# Side-chain changes in a nanobody against a DinB family protein

The target was a DinB family protein from Actinomycetes, possibly one domain of a longer chain. Its binding site lay mostly on helices, where hydrophobic and charged side chains mingled. The binder was a 126-residue nanobody. All structures and binding effects here were computed, and none was measured in an experiment.

Target: MTDPVTPEPDTKDWTHVLQHGCAECGFDPAHEVGATGRWIRSALPRWDAVLQRPDATTRPAPEVWSPTEYAAHVVDVFLLFRARLELMVADDAPADGARFDDWDQDATALARRYWERDPAEVAHELTVAGTALADAFDAVPEDRWDRVGLRSNGSVFTTATFAAYLRHDVEHHLWDVAG

Starting binder: EVQLLESGGGLVQAGDSLRLSCAASGRTLSSDAMGWFRQAPGKEREFVAAITWIGGSTYYADSVKGRFTISRDNAKNTVYLQMNSLKPEDTAIYYCAAVKYLEPGLYYDPDAYDYWGQGTQVTVSS

Predicted structure:
Amino acid sequence: MTDPVTPEPDTKDWTHVLQHGCAECGFDPAHEVGATGRWIRSALPRWDAVLQRPDATTRPAPEVWSPTEYAAHVVDVFLLFRARLELMVADDAPADGARFDDWDQDATALARRYWERDPAEVAHELTVAGTALADAFDAVPEDRWDRVGLRSNGSVFTTATFAAYLRHDVEHHLWDVAG
Amino acid sequence: EVQLLESGGGLVQAGDSLRLSCAASGRTLSSDAMGWFRQAPGKEREFVAAITWIGGSTYYADSVKGRFTISRDNAKNTVYLQMNSLKPEDTAIYYCAAVKYLEPGLYYDPDAYDYWGQGTQVTVSS
């Protein structure tokens, strides 16, 4: 059995949603950043429901991820964003901003073999990784929401816009799977 | 099944450098974290260093910080431990460990790791 088709790479710079919203999923960038942890926790039951569907491992088309593949991607987003957040809000973060590399999500999906993932396994991982990220956002000191993150592709974040960017990624993928 | 194979151990003099490698084989789902632990005779296994696959976060025991560097080559599914300024108290069997998902904050805990190598001996003489 050959590995499944890799979806077309997404070359779009999604940071534009931080100013303009997202017409596809309806994301509104206005959000109380102090509520980010609560919002993450509220998204977890929606993913759990998606992963209990009978078709959770079925790609709707060869070039479109299954709900489980999208969920596995979101697990890795939670892990990545926790690592980046920790860099940005650290006591010893650089004055001109924490730096992190751009992430190749398609290479990650292949290396971690998303198409082979078990929905129950992924649901557990979402809960653990999502709760950890929610806790990390809850712990951001009030004076560190303006800390800077510099992605190697030129994108610039504050802790506040980084939180909004996370919310969009998760909400957009819930829209992808009609969750 | 994941199998971990350490290499690069040996006998060196204090102040020397040594580089350990740990290659993962078998069908692995790119372990979320890999790390190094060590055990000296008569002592409990202790944490040395860990690195996550996602984000590349690194963690070090206080006793090795500034002297040891952990790195990972994801294409080769291999983790390295560069050990500089070695001291006799670094003498131990060094074990590679891996886990598919590492609960945040538990990188130092050997019980958090599912897969272990057989170990490689590092001996540092005065």

Numbering runs sequentially along each chain, without an antibody scheme. Every change was made in the binder's loops, CDR1 to CDR3, starting from the running best.

## L29Y, D32L and K100R

In CDR1, L29 had no steady contact and D32 grazed target L79 and R112. In CDR3, K100 sat near the like-charged target R117. The variant was predicted to be a worse binder than the running best. It had no reliable pose, leaving the cause unclear, although arginine retained the positive charge at 100.

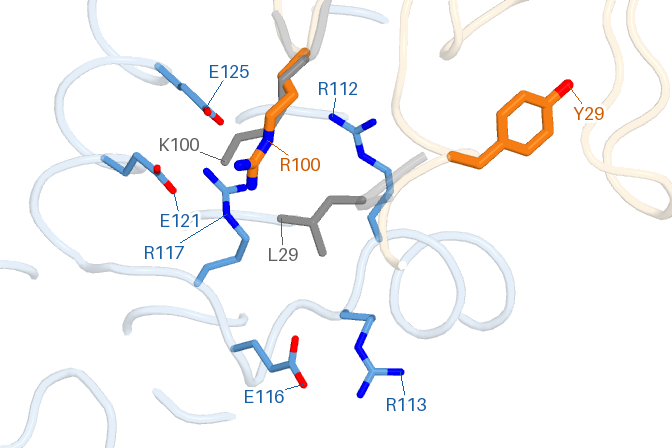
K100R and L29Y near target R112, R113 and R117, with old side chains gray, new ones orange and target residues blue. Only one of the repeated predictions is pictured each time, with dashes for its possible hydrogen bonds; some don't hold up in repeat predictions, and the text doesn't count them.

## G55A, S57T and K100L

In CDR2, G55 brushed target L80 and A83, and S57 brushed A83; K100 still lay near target R117. Together, these changes strengthened predicted binding, and all were carried forward. The pose shifted, with L100 packing against target E125 and V128, while A55 grazed A83 and T57 made no steady contact. Binder R27 switched its salt bridge from target E116 to E121. Trading charge repulsion for hydrophobic packing plausibly helped, but K100L was not tested alone.

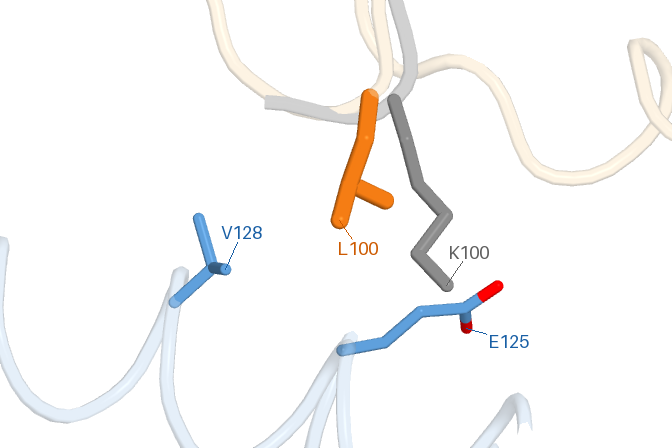
K100L beside target E125 and V128.

## D32Y, I54V and Y101R

Binder D32 now rested on target L79, and I54 on D76 and L80. Binder Y101 packed against target L79, R82 and A132, hydrogen-bonding to R82. In the prediction, this variant came out far behind the running best. No dependable pose emerged, and with three contacts altered, none could be singled out.

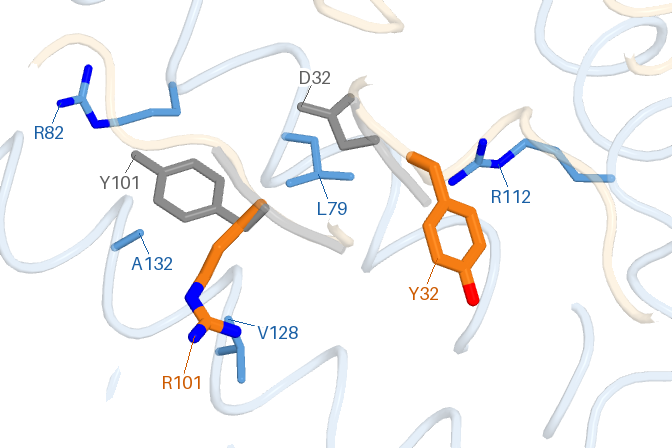
Y101R and D32Y, overlaid on the earlier pose near target L79, R82 and A132.

## D32W and I54R

Binder D32 lay against target L79, and I54 against D76 and L80. With these changes, the modelled complex seemed much more loosely bound. Its pose was uncertain; the larger side chains may have crowded this patch.

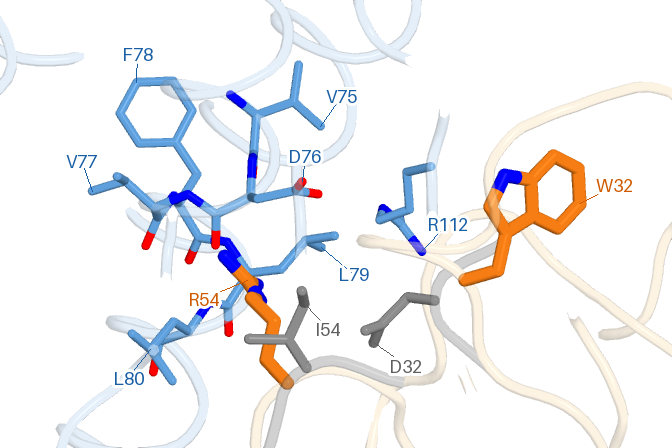
I54R and D32W, overlaid on the earlier pose near target D76, L79 and L80.

## L29V

Binder L29 only skimmed target R112 and R113. Swapped into the running best, L29V made essentially no difference to predicted binding and was not kept. V29 formed a backbone hydrogen bond to target R112. Such a bond needs no particular side chain, and leucine probably had little packing to lose.

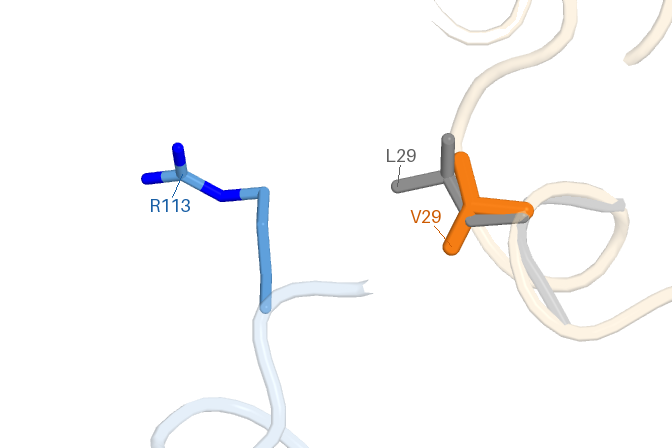
L29V near target R113.

## L100V and Y101K

Binder L100 packed against target E125 and V128, while Y101 contacted L79, R82 and A132. The variant was computed to be a far worse binder than the running best. V100 had no steady contact, and K101 lay near the positive target residues R112 and R117. Shorter reach and charge repulsion may both have contributed.

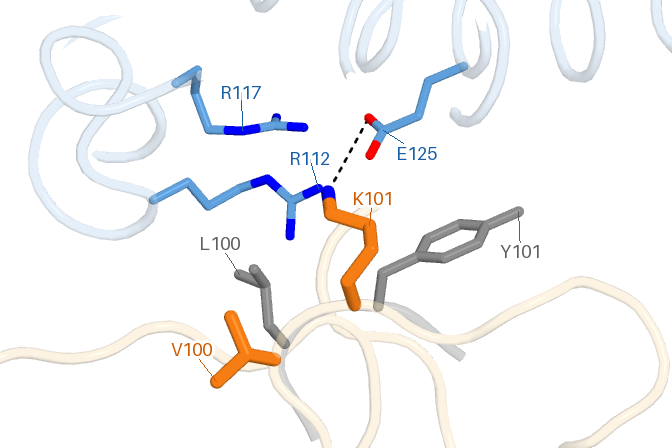
Y101K and L100V with target R112, R117 and E125.

## L29Q, D32Q and Y101W

Binder L29 grazed target R112 and R113, D32 touched L79, and Y101 lay against L79, R82 and A132. These changes greatly weakened predicted binding. No trustworthy pose remained, so the result could not show whether tryptophan itself was tolerated at 101.

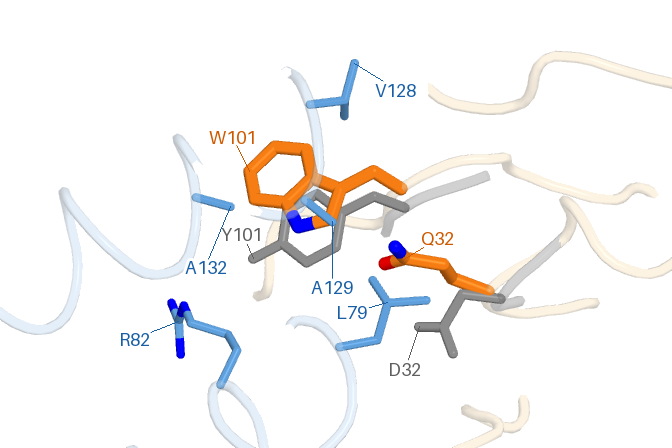
Y101W and D32Q, overlaid on the earlier pose near target L79, R82 and A132.

## D32S

The binder's D32 packed against target L79. Tested alone, D32S came out far behind the running best in the prediction. Like every other variant altering D32, it lacked a reliable pose. One packing contact hardly explained this; the aspartate may have supported the binder's loop shape or complemented the arginine-rich site.

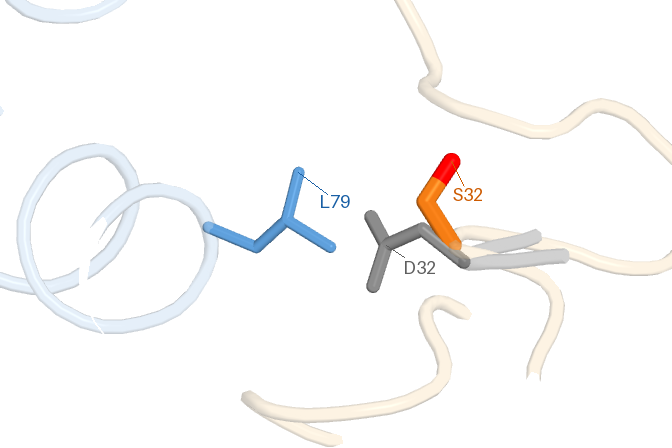
D32S, overlaid on the earlier pose beside target L79.

## I54P

Binder I54 sat against target D76 and L80. With I54P, the predicted complex seemed far more loosely bound. The model found no convincing pose. Proline restricts the backbone and lacks isoleucine's reach, so it may have both distorted CDR2 and removed packing.

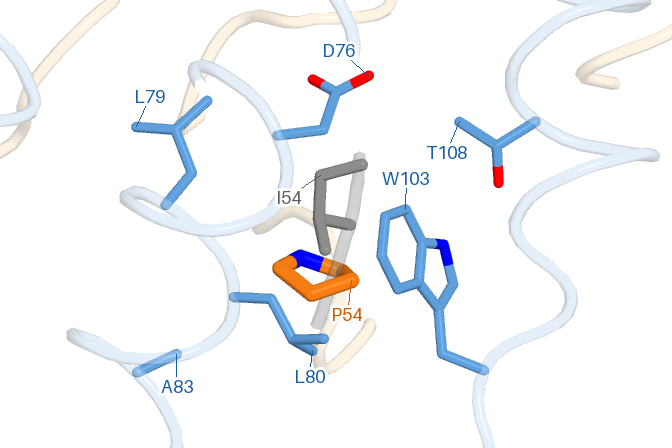
I54P among target D76, L79, L80 and T108.

## Y101F

Binder Y101 packed against target L79, R82 and A132, and hydrogen-bonded to R82. Swapped into the running best, Y101F boosted predicted binding and was carried forward. The pose shifted, setting F101 against target L79, E125, V128 and A129, and binder P104 against A132. Phenylalanine is tyrosine without the hydroxyl, and removing that polar group probably let the ring settle into more hydrophobic surroundings. The hydrogen bond to R82 was apparently dispensable.

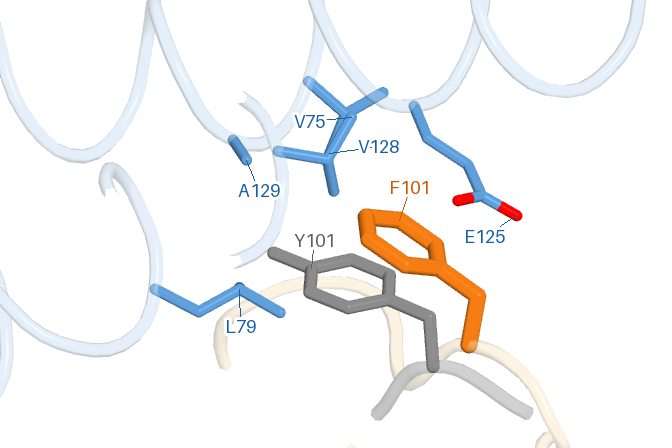
Y101F with target L79, E125, V128 and A129.

## T28S, S30E and F101Y

Binder T28 had no steady contact, S30 packed against target R112 and made a backbone hydrogen bond to it, and F101 touched L79, E125, V128 and A129. The variant was predicted to be a much worse binder than the running best. S28 stayed uninvolved, E30 touched target A111, and Y101 kept only E125. Restoring the hydroxyl probably contributed, though the other changes may have too.

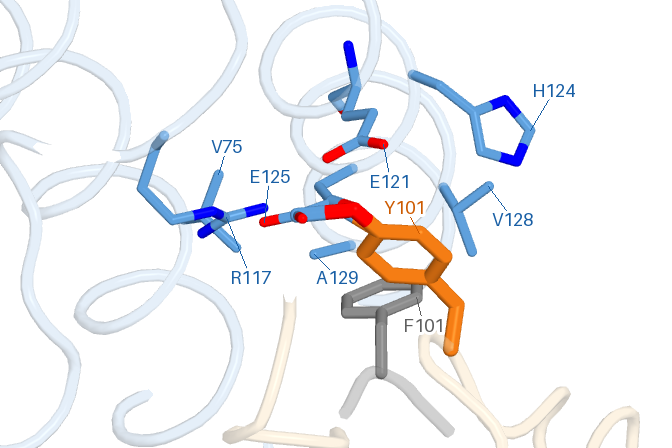
F101Y near target E125, V128 and A129.

## L29V and S30L

Binder L29 now had no steady contact, while S30 engaged target R112 through packing and a backbone hydrogen bond. The pair strengthened predicted binding, and both were kept. V29 made no steady contact, but L30 packed against target R112 and R113. Arginine has a hydrocarbon stretch below its charged tip that leucine can lie along. Since L29V alone had been neutral in an earlier design, S30L was the likelier contributor.

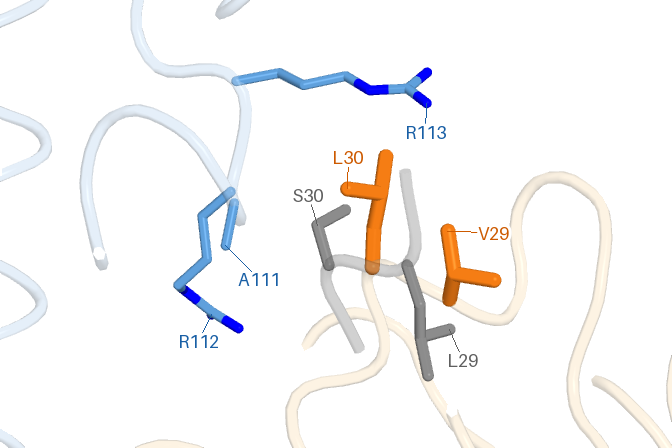
S30L and L29V beside target A111, R112 and R113.

## S31L and D111S

Binder S31 grazed target R112, and D111, in the binder's CDR3, had no steady contact. The variant was computed to fall far behind the running best. It gave no reliable pose, a loss these sparse contacts did not explain.

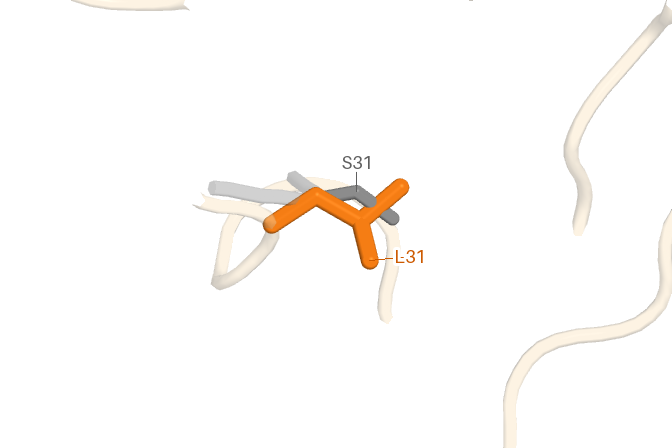
S31L, with no target residue close enough to be drawn.

## T28N and E103R

Binder T28 had no steady contact, whereas E103 in CDR3 hydrogen-bonded to target H124. With these changes, the modelled complex seemed more loosely bound. N28 brushed target A111, R113 and E116, R103 made no steady contact, and binder P104 lost target V128. Arginine cannot accept a hydrogen bond as glutamate does, which may account for part of the decline.

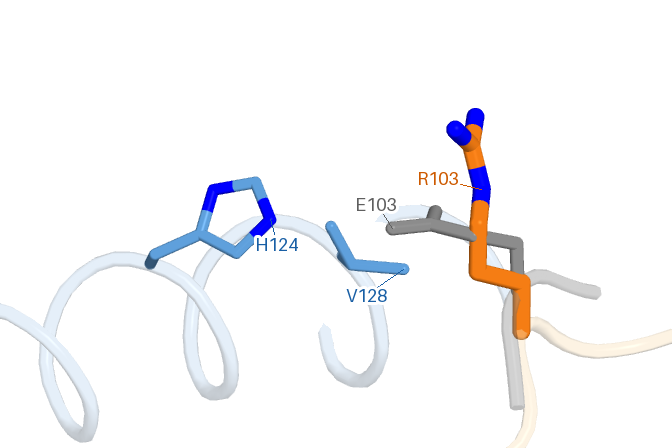
E103R near target H124 and V128.

## T28N and Y108E

Neither binder T28 nor the CDR3 residue Y108 touched the target steadily. Swapped into the running best, the pair impaired predicted binding. Neither new residue made steady contact, so the effect was probably indirect. As in the previous T28N variant, binder L30 lost target R113 and gained A111, but T28N was never isolated.

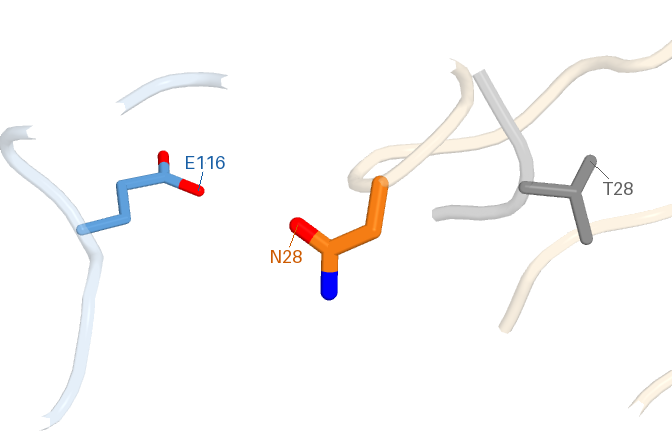
T28N near target E116.

## W53L

In CDR2, W53 packed against target T108, A111 and R112. The W53L variant was predicted to be a worse binder than the running best. L53 made no steady contact, and the pose shifted. Leucine probably could not cover the surface spanned by tryptophan's broad, flat ring.

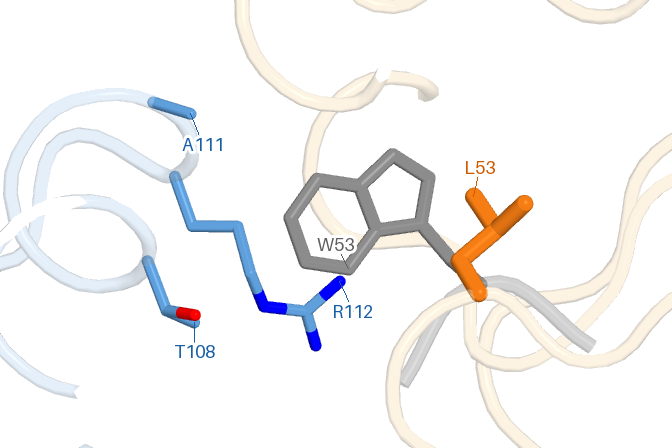
W53L beside target T108, A111 and R112.

## The overall best design

The best design carried L29V, S30L, G55A, S57T, K100L and Y101F. It was predicted to bind far better than the start, and its interface was modelled with confidence.

Final binder: EVQLLESGGGLVQAGDSLRLSCAASGRTVLSDAMGWFRQAPGKEREFVAAITWIAGTTYYADSVKGRFTISRDNAKNTVYLQMNSLKPEDTAIYYCAAVLFLEPGLYYDPDAYDYWGQGTQVTVSS

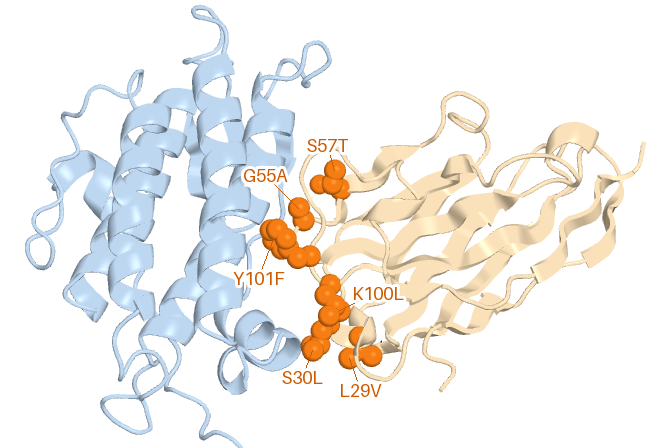
The final complex, with the target pale blue, the binder pale orange and side chains differing from the start as orange spheres.

## What this target wants from a binder

The predictions favored hydrophobic packing from all three loops. Leucine at binder position 30 lay along target R112 and R113. The large aromatic W53 covered target T108, A111 and R112, while the branched I54 met D76, L79, L80 and R112. At 101, a ring without a hydroxyl suited target L79, E125 and V128. Nearby, the compact P104 packed against target V128 and A132, and E103 supplied a hydrogen bond to H124.

The predictions also favored keeping binder D32 and leucine at 100, although neither was among the final design's main contacts. They disfavored proline at 54 and leucine in place of tryptophan at 53. Every variant introducing lysine or arginine also fared worse, as might be expected beside target R82, R112, R113 and R117, though each carried other changes too.